Antibody variants against a flagellar operon protein

Target, a flagellar operon protein from Bacteriovoracales, possibly a single domain: MERVTHQLTISKHAKKRLLERQIHFSENDYSRLNEAAHKLKLKGVKESLVITDDAAFILDIDRYCLITAVNKDELSDNIFTKIDATMIL

Starting antibody Fv, with heavy (HC) and light (LC) chains each numbered sequentially: VH: QVQLVQSGAEVKKPGASVKVSCKASGYTFTKYFMNWVRQAPRQGLEWMGMIIPTWNFARYAQKFKDRVTMTRDTSTSTVYMELSSLRSEDTAVYYCARLPFGDLDPDMAYWGQGTLVTVSS VL: DIVMTQTPLSLSVTPGQPASISCRSSESLLNSSGNNRLYWYLHKPGQPPQLLIYLASNLASGVPDRFSGSGSGTDFTLKISRVEAEDVGVYYCMQDGSGGVTFGGGTKVEIK

Here is the predicted structure of the unmutated complex.
Amino acid sequence: MERVTHQLTISKHAKKRLLERQIHFSENDYSRLNEAAHKLKLKGVKESLVITDDAAFILDIDRYCLITAVNKDELSDNIFTKIDATMIL
Amino acid sequence: QVQLVQSGAEVKKPGASVKVSCKASGYTFTKYFMNWVRQAPRQGLEWMGMIIPTWNFARYAQKFKDRVTMTRDTSTSTVYMELSSLRSEDTAVYYCARLPFGDLDPDMAYWGQGTLVTVSS
Amino acid sequence: DIVMTQTPLSLSVTPGQPASISCRSSESLLNSSGNNRLYWYLHKPGQPPQLLIYLASNLASGVPDRFSGSGSGTDFTLKISRVEAEDVGVYYCMQDGSGGVTFGGGTKVEIK
């Protein structure tokens, strides 16, 4: 029996970024991000970068919300300075 | 058991390059960042950069970015760090390491045994 | 570049007595989420470094509760309420937010 106590919401900004950057975002990606957010919440993380094969995602763990998505070419020090943790899926 | 096993000690002349390897086992190699950290004699730890194995993407400390290259081979679960244009100041023990910002599932960091690189005329 | 300054450089402690290690950063480590990107490690020769504290004040799994971390912004403290023989080693603070990763200079803790 698999339990998901929280559902990750996808912000308007994140939806726009997924389209603009042509990022493939599957049901599997969503499920994995949802699980990651739960683990990060338990560790006291409030904002995290989560990396998949295709893209990186910034999650607001307190609001349980996908804030935005970036391609690997867009990673920068600005992103790393704003987050609490990074997780690779 | 997580293990990070590094290549052996090296002696180099100024101006040469060195390539240190770090073979990982006991975990899913592509799921964690790999970092390189060095410690010169009587000095503190100095971060050189990290690689995201999934993307073969490296982020380098500003001090080293013109001289360091980090790569990986997923088929052997191995990370490489190459430092070029060596100077005497580059004499140090070089470590590969998993550090917390990319390692939320394990509660412990893991470090290789270290590789002594000596740069002398 | 961020500078991480630890004090003292070494500390000699009678077993059972408290110890306190300070770490000061040249820039605030408090991010917009309200967490401080500050970590404490213990390195014993011949062993992998051990994470003690993450995000300034969270105790890592398997670490005894005699260890605690506190502070915010630029000033951070690691405390050991009662030092034991197994606590001997070099303690490092680390930040991983600004300019990549930076370590403090280390504090060697010994038993008197």
């Amino acid at each position: 029996m698999e339990r998901v106590t929280h559902q990750l919401t996808i912000s308007k900004h994140a939806k726009k970024r997924l389209l603009e950057r042509q990022i493939h975002f599957s049901e599997n990606d969503y499920s994995r991000l949802n699980e990651a957010a739960h683990k990060l919440k338990l560790k006291g993380v409030k904002e995290s970068l989560v990396i998949t094969d295709d893209a990186a995602f910034i999650l607001d763990i307190d609001r349980y919300c996908l804030i935005t998505a970036v391609n690997k070419d867009e990673l920068s020090d600005n992103i790393f300075t704003k987050i609490d943790a990074t997780m690779i899926l | 058991q997580v293990q990070l096993v590094q290549s052996g000690a090296e002696v180099k002349k100024p101006g040469a390059s060195v390539k240190v390897s770090c073979k990982a086992s006991g975990y899913t190699f592509t799921k964690y960042f790999m970092n390189w950290v060095r410690q010169a004699p009587r000095q503190g730890l100095e971060w050189m950069g990290m690689i995201i194995p999934t993307w073969n993407f490296a982020r380098y400390a500003q001090k080293f970015k013109d001289r360091v290259t980090m790569t990986r081979d997923t088929s052997t679960s191995t990370v490489y760090m190459e430092l070029s244009s060596l100077r005497s100041e580059d004499t140090a023990v070089y470590y590969c390491a998993r550090l917390p910002f990319g390692d939320l599932d394990p509660d412990m960091a893991y470090w290789g045994q270290g590789t002594l690189v000596t740069v002398s005329s | 570049d961020i500078v991480m300054t630890q004090t003292p450089l070494s500390l000699s402690v009678t077993p059972g007595q408290p110890a306190s290690i300070s770490c000061r950063s040249s820039e605030s480590l408090l991010n917009s989420s309200g967490n401080n990107r500050l970590y404490w490690y213990l390195h014993k020769p011949g062993q992998p470094p051990q994470l003690l504290i993450y995000l300034a004040s969270n105790l890592a799994s398997g670490v005894p509760d005699r260890f605690s971390g506190s502070g915010s912004g630029t000033d951070f403290t690691l405390k050991i309420s009662r030092v034991e023989a197994e606590d001997v080693g070099v303690y490092y603070c680390m930040q991983d937010g600004s300019g990549g990763v930076t370590f403090g200079g280390g504090t060697k803790v010994e038993i008197k």

All structures and effects described here were computed, and none was measured.

Mutant 1. The starting design, as the first running best, received HC T54->L and LC Y54->L. HC T54 in CDR-H2 had grazed target T52, D53 and I88, while the framework residue LC Y54 had no stable contact. Judged against the running best, the mutant's predicted hold on the target was neither firmer nor looser. HC L54 packed against all three target residues, but the closer fit brought no evident gain, and neither swap was kept.

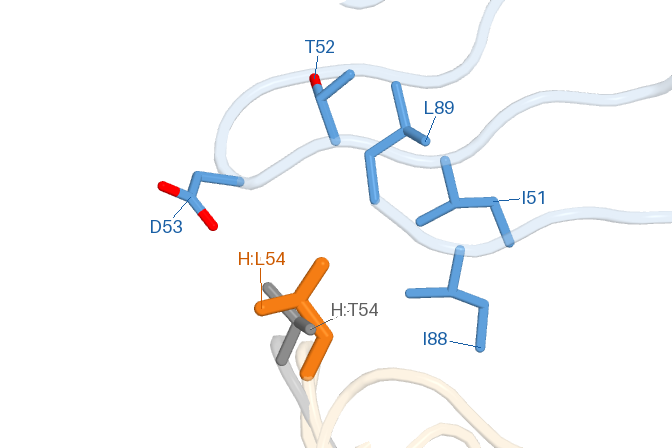
HC T54->L is shown near target T52, D53 and I88, with the old side chain gray, the new one orange and target residues blue. Each close-up shows one of several predicted models, with close polar atoms joined by dashes; a bond that most other predictions lack is treated as absent in the text.

Mutant 2. HC K31->M in CDR-H1 was paired with LC S32->Q in CDR-L1. The lysine had brushed target I88, and the serine target E47 and K82. Engagement with the target likely faded, according to the prediction. Both new residues kept those marginal contacts, while HC L104 lost its packing against target L40 and M87. The cost may have been indirect, and the pair was dropped.

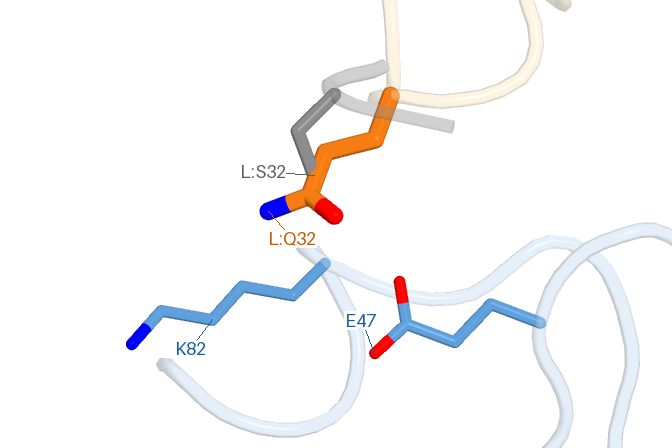
LC S32->Q is shown beside target E47 and K82.

Mutant 3. The swaps were HC I52->L in CDR-H2 and HC D105->P in CDR-H3. The isoleucine had rested against target I51, and the aspartate had just reached target K43. Computed binding to the target was unaltered. HC L52 added target I88, HC P105 packed against target K43, and HC K31 hydrogen-bonded to the backbone of target L89. However, HC F33 lost target I51, so gains and losses may have cancelled. The starting design remained the running best.

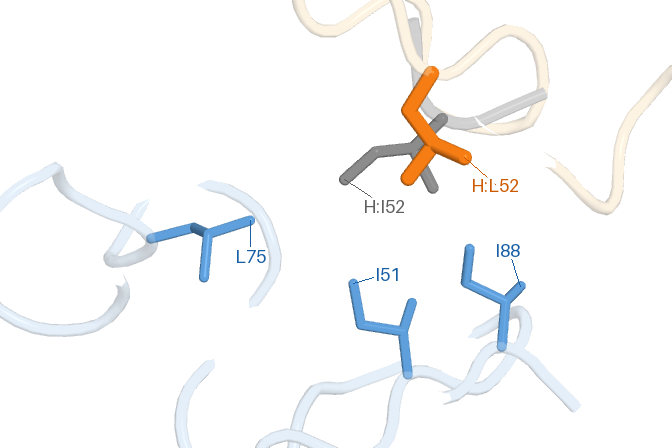
HC I52->L is shown among target I51, L75 and I88.

Mutant 4. HC D103->E in CDR-H3 accompanied LC L55->I in CDR-L2. The aspartate had skimmed target T86, and the leucine had no consistent partner. In the prediction, the pair appeared inconsequential for binding. Contacts at both positions stayed the same, as might be expected for conservative swaps at the margin of an interface. Neither was retained.

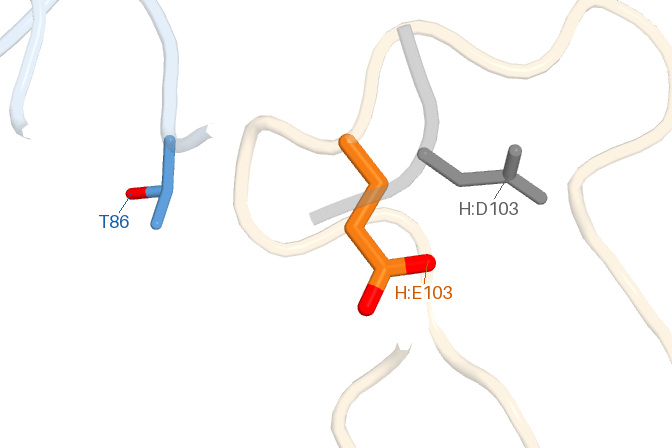
HC D103->E is shown next to target T86.

Mutant 5. HC K31->I was combined with LC Y39->N in CDR-L1. The lysine had lightly touched target I88, whereas the tyrosine had made no lasting target contact. Predicted affinity was seemingly far lower than that of the running best. The complex could not be modelled with confidence, so contacts offered no explanation. Both swaps were discarded.

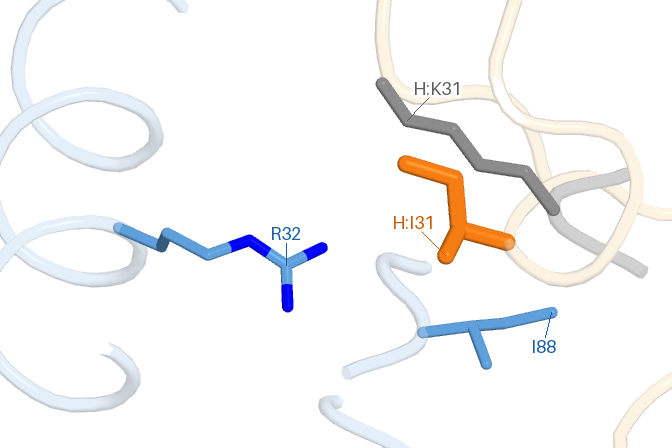
HC K31->I is shown with target R32 and I88.

Mutant 6. This mutant carried HC F33->R in CDR-H1 with LC N35->R and LC Y39->L in CDR-L1. The phenylalanine had packed against target I51, F80, T86 and I88, the asparagine had hydrogen-bonded to target D84, and the tyrosine had no regular partner. Modelled binding came out weaker than for the running best. The antibody shifted, leaving HC R33 only grazing target I88 and LC R35 bonded to the backbone of target K43. A charged side chain probably suited the largely nonpolar patch less well than an aromatic ring, although that swap was not tested alone. None was kept.

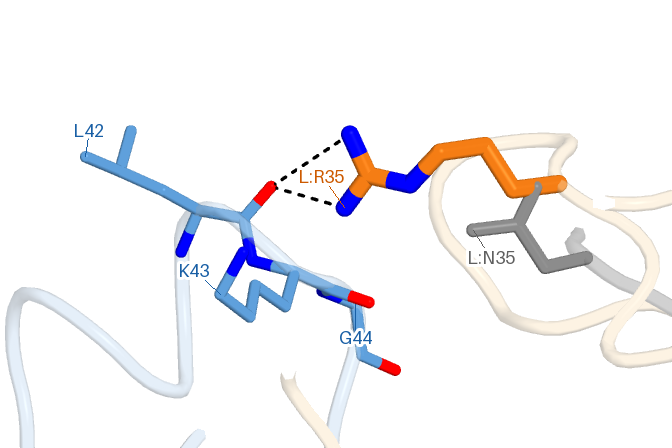
LC N35->R is shown near target L42, K43 and G44, with the old binder laid onto the new pose.

Mutant 7. HC F101->T in CDR-H3 was joined by LC G97->L in CDR-L3. The phenylalanine had made slight contact with target T86, and the glycine with target F80 and T81. Against the running best, the modelled hold was neither firmer nor looser. LC L97 packed against target K82, but HC T101 had no stable contact and HC F33 lost target I51. These small changes possibly offset each other, and the starting design stayed in place.

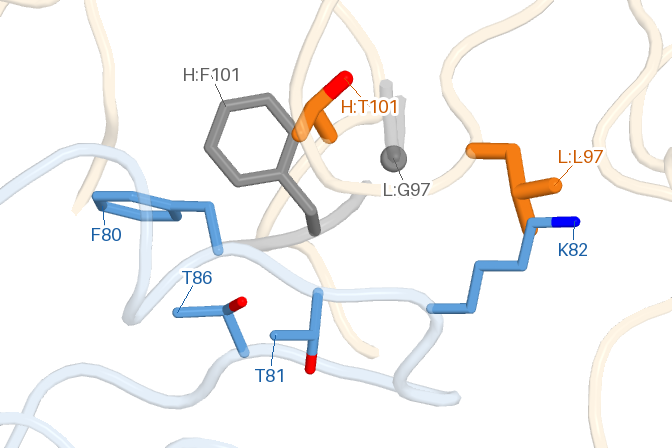
HC F101->T and LC G97->L are shown with target F80, T81, K82 and T86.

Mutant 8. HC F57->K in CDR-H2 was paired with LC G97->D. The phenylalanine had lain against target L75, and the glycine had brushed target F80 and T81. Predicted engagement with the target likely intensified. HC K57 formed a salt bridge with target D73, while LC D97 made both a salt bridge and a backbone hydrogen bond with target K82. Together, the matched charges plausibly outweighed the loss of HC L104 packing and of a bond from LC N31 to target D84. This mutant became the running best.

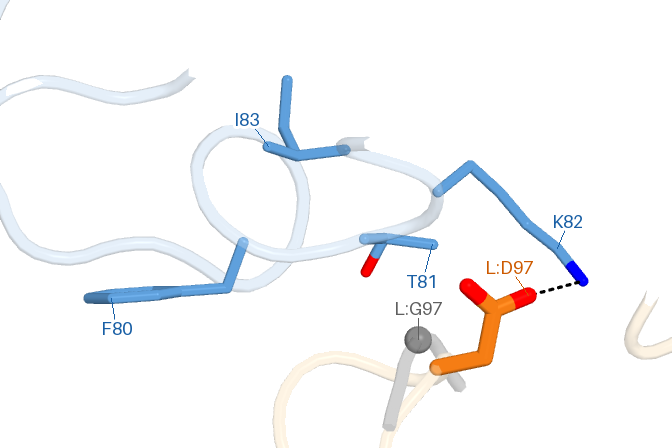
LC G97->D is shown alongside target F80, T81, K82 and I83.

Mutant 9. The swaps were HC F33->W, HC W55->Y in CDR-H2 and LC S98->D in CDR-L3. HC F33 had covered target I51, F80, T86 and I88. HC W55 had packed against target I51, D53, A55, A56, K72 and L75 and bonded to the target backbone at T52 and D53. LC S98 had made a backbone hydrogen bond to target T81. The computed result was much weaker binding. No reliable pose emerged, so a poorer fit of the resized aromatic rings remained only a possibility. All three swaps were dropped.

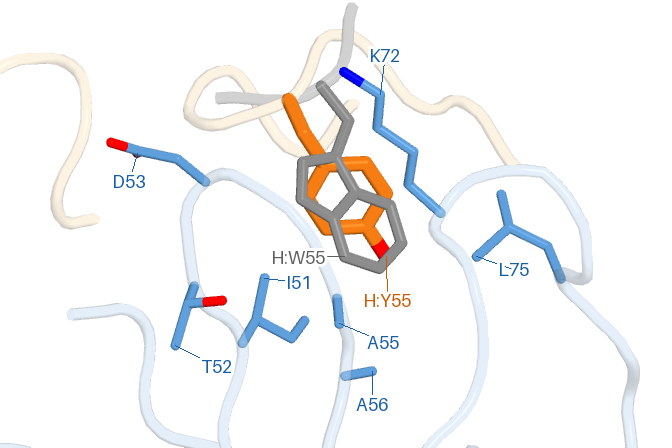
HC W55->Y is shown among target I51, T52, D53, K72 and L75, with the mutant laid onto the earlier design's pose.

Mutant 10. HC R59->M in CDR-H2 came with LC S98->N. The arginine had packed against target D77 and F80 and formed a salt bridge with the former, while the serine's backbone had bonded to target T81. The pair appeared beneficial to predicted binding. HC M59 preserved the packing without the charge, and LC N98 only skimmed target D77 and T81. The backbones of HC F101 and HC G102 gained hydrogen bonds with target T86, although LC D97 lost its salt bridge. Better seating of CDR-H3 may have contributed. Both swaps entered the running best.

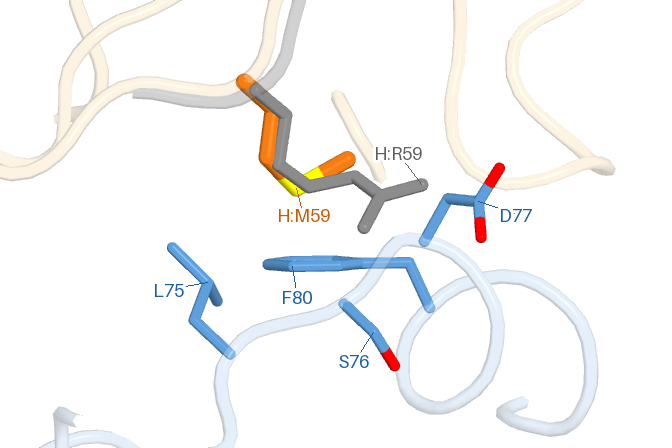
HC R59->M is shown near target L75, S76, D77 and F80.

Mutant 11. HC M59->A was combined with LC S32->Y. The methionine had rested on target D77 and F80, and the serine had hydrogen-bonded to target D84. Judged against the running best, the predicted hold was far looser. HC A59 made no stable contact, LC Y32 lay against target E47 instead of bonding to target D84, and CDR-H3 lost backbone bonds to target T86. Alanine was probably too short, tyrosine too bulky, or both. The pair was not carried forward.

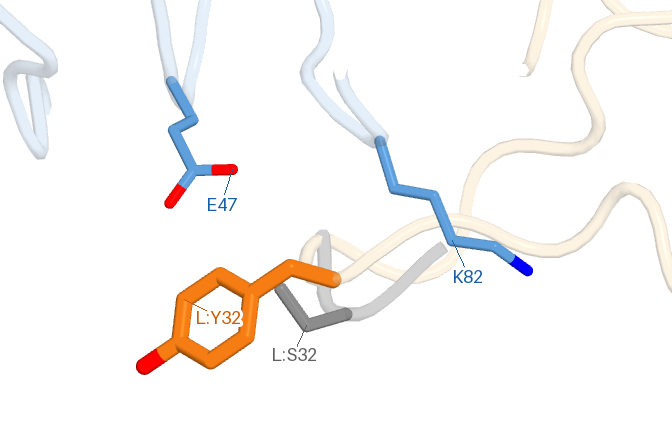
LC S32->Y is shown with target E47 and K82, with the old binder laid onto the new pose.

Mutant 12. This mutant contained HC M59->R, LC N31->D in CDR-L1 and LC A60->Y in CDR-L2. The methionine had contacted target D77 and F80, the asparagine had bonded to the backbone of target D84, and the alanine had no regular partner. Modelled engagement likely faded. HC R59 regained its salt bridge with target D77, but LC D31 lacked the backbone bond and placed a negative charge beside target D84. Repulsion between the carboxylates was a plausible cause, though it was not isolated. The running best was unchanged.

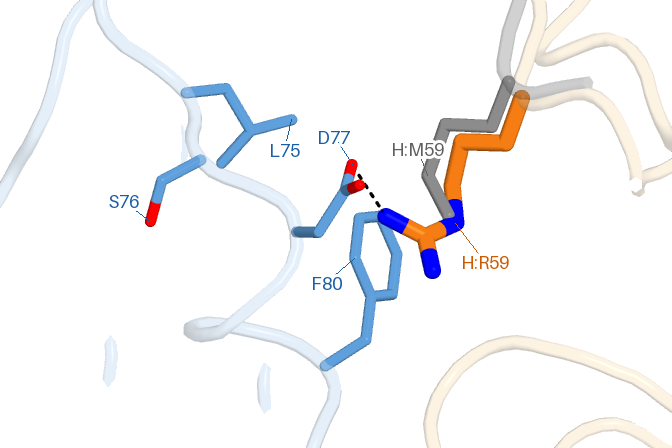
HC M59->R is shown beside target L75, S76, D77 and F80.

Mutant 13. HC T54->I accompanied LC D97->R. The threonine had just reached target T52 and D53, and the aspartate target F80 and T81. Weaker binding was computed for the pair. HC I54 packed against target D53, and LC R97 bonded to the backbone of target T81. Meanwhile, HC W55 lost its bond to the backbone of target D53, and HC K57 lost its salt bridge. The larger branched side chain at HC 54 may have unsettled its CDR-H2 neighbours. The mutant was set aside.

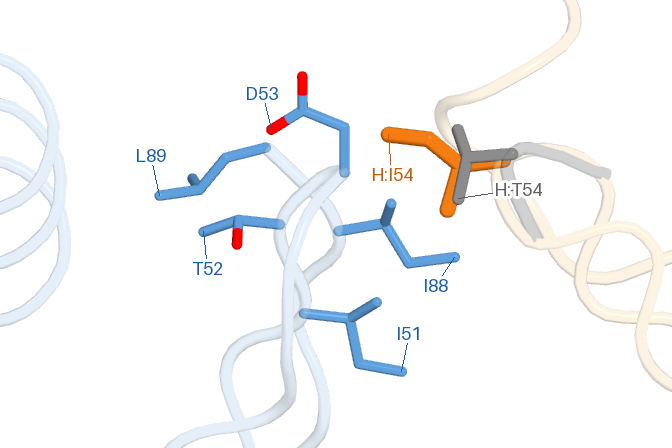
HC T54->I is shown near target I51, T52 and D53.

Mutant 14. HC K31->T was paired with HC L104->V in CDR-H3. The lysine had grazed target I88 and L89, and the leucine had packed against target K43 and A85. The pair appeared strongly detrimental to predicted binding. HC V104 retained only target K43, and HC T31 brushed target I88. HC D105 gained a salt bridge, but polar links to target D73, D84 and T86 were lost. Valine's shorter reach may have altered the seating, although local contacts did not fully explain so large a drop. Neither swap was kept.

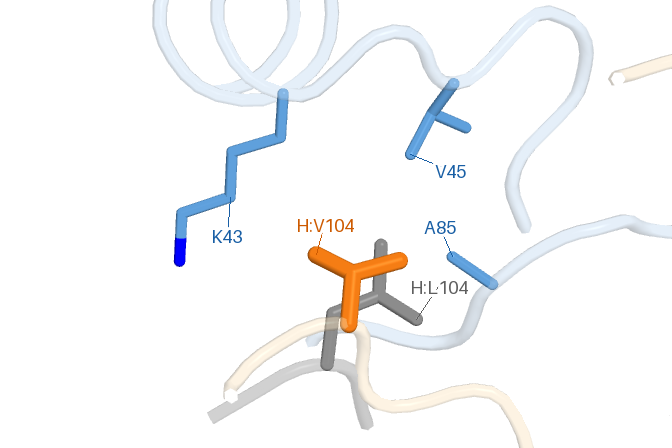
HC L104->V is shown among target K43, V45 and A85.

Mutant 15. CDR-L3 received LC D97->R, LC N98->S and LC G100->K. The aspartate had lightly touched target F80 and T81, the asparagine had skimmed target D77 and T81, and the glycine had no lasting contact. Predicted affinity was seemingly higher than that of the running best. LC K100 formed a salt bridge with target D77, LC R97 bonded to the target backbone at T81 and I83, and LC S98 remained peripheral. CDR-H3 gained contacts with target L40 and K43 while losing backbone bonds to target T86. Added positive charge probably suited the target's carboxylate and backbone carbonyls, but no single swap could be credited. All three entered the running best.

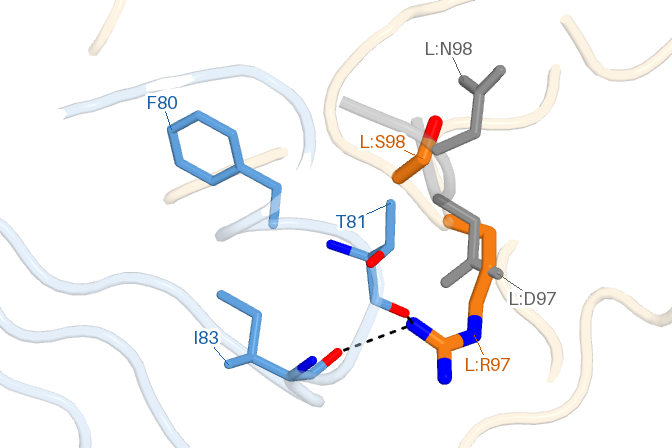
LC D97->R and LC N98->S are shown with target F80, T81 and I83.

Mutant 16. The swaps were HC W55->S, HC D103->S and LC S98->V. The tryptophan had lain among target I51, A55, A56, K72 and L75, bonding to the target backbone at T52 and D53. The aspartate had brushed target T86, and the serine target D77, F80 and T81. Modelled binding came out far weaker than for the running best. HC S55 retained only target K72, HC S103 had no stable contact, and LC V98 grazed target T81. Removing the large indole ring was the likeliest cause, and the mutant was discarded.

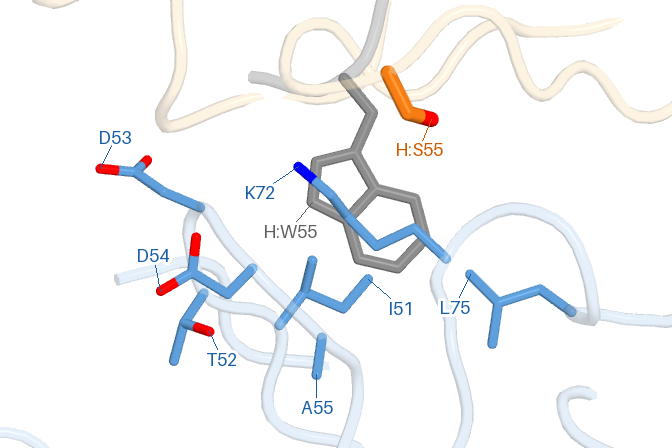
HC W55->S is shown among target I51, T52, D53, A55, K72 and L75.

Mutant 17. HC I52->M was combined with HC W55->H. Both original residues had contacted target I51, with the tryptophan also covering target A55, A56, K72 and L75. Against the running best, the predicted hold was much looser. HC M52 extended to target L75 and I88. HC H55 preserved the bonds to the target backbone at T52 and D53 but lost target A55, A56 and L75. This suggested that hydrogen bonding could not replace tryptophan's broad packing, although the methionine may have shared the cost. Neither swap was retained.

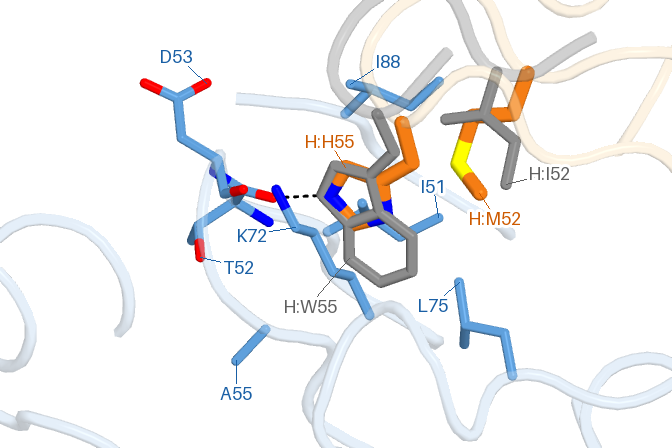
HC W55->H and HC I52->M are shown with target I51, T52, D53, K72, L75 and I88.

Mutant 18. HC F33->P came with LC R97->Y. The phenylalanine had packed against target I51, T86 and I88, and the arginine had bonded to the target backbone at T81 and I83. Predicted engagement likely faded. HC P33 reached only target I88, while LC Y97 exchanged the arginine's bonds for packing and a backbone bond with target K82. Reduced nonpolar coverage, the lost bonds or both may have been responsible. The pair was dropped.

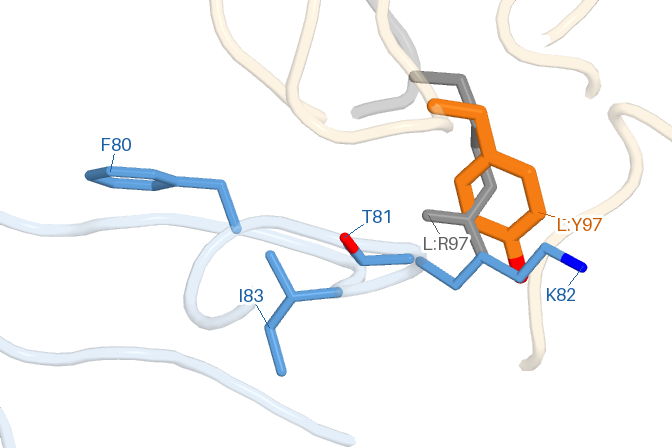
LC R97->Y is shown beside target F80, T81, K82 and I83.

Mutant 15 was the best overall, with a confidently modelled interface and far better predicted binding than the starting design. It carried HC F57->K, HC R59->M, LC G97->R and LC G100->K, with LC 98 back at its original serine.

Final sequence: VH: QVQLVQSGAEVKKPGASVKVSCKASGYTFTKYFMNWVRQAPRQGLEWMGMIIPTWNKAMYAQKFKDRVTMTRDTSTSTVYMELSSLRSEDTAVYYCARLPFGDLDPDMAYWGQGTLVTVSS VL: DIVMTQTPLSLSVTPGQPASISCRSSESLLNSSGNNRLYWYLHKPGQPPQLLIYLASNLASGVPDRFSGSGSGTDFTLKISRVEAEDVGVYYCMQDRSGKVTFGGGTKVEIK

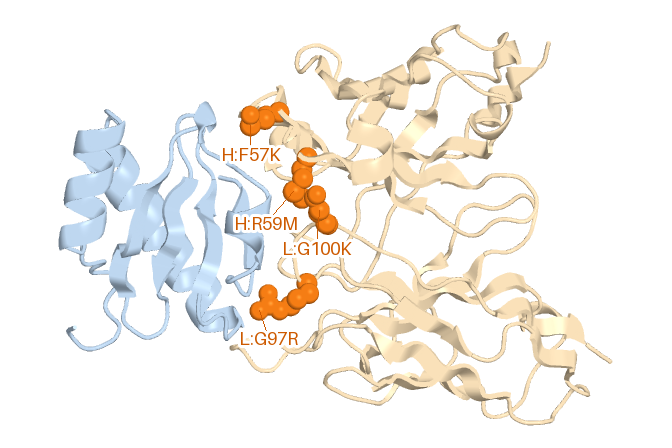
The whole final complex is shown with the target pale blue, the binder pale orange and side chains that differ from the start as orange spheres.

Because the swaps were made in groups, preferences at single positions remained inferences. On the heavy chain, the predictions favored a nonpolar core. Tryptophan at HC 55 covered the target surface around I51, A56 and L75 while bonding to the nearby backbone. Phenylalanine at HC 33 covered target I51, T86 and I88, supported by isoleucine or leucine at HC 52. Methionine at HC 59 reached target D77 and F80, and leucine at HC 104 reached target L40 and K43.

On the light chain, the predictions favored polar partners. Small, neutral hydrogen-bonding residues at LC 31 to 33 surrounded target D84. Arginine at LC 97 bonded to the target backbone and was favored when accompanied by serine at LC 98 and lysine at LC 100, opposite target D77. The predictions argued against smaller side chains at HC 55, 59 or 104, replacement of HC F33, bulk at LC 32, and negative charge beside target D84.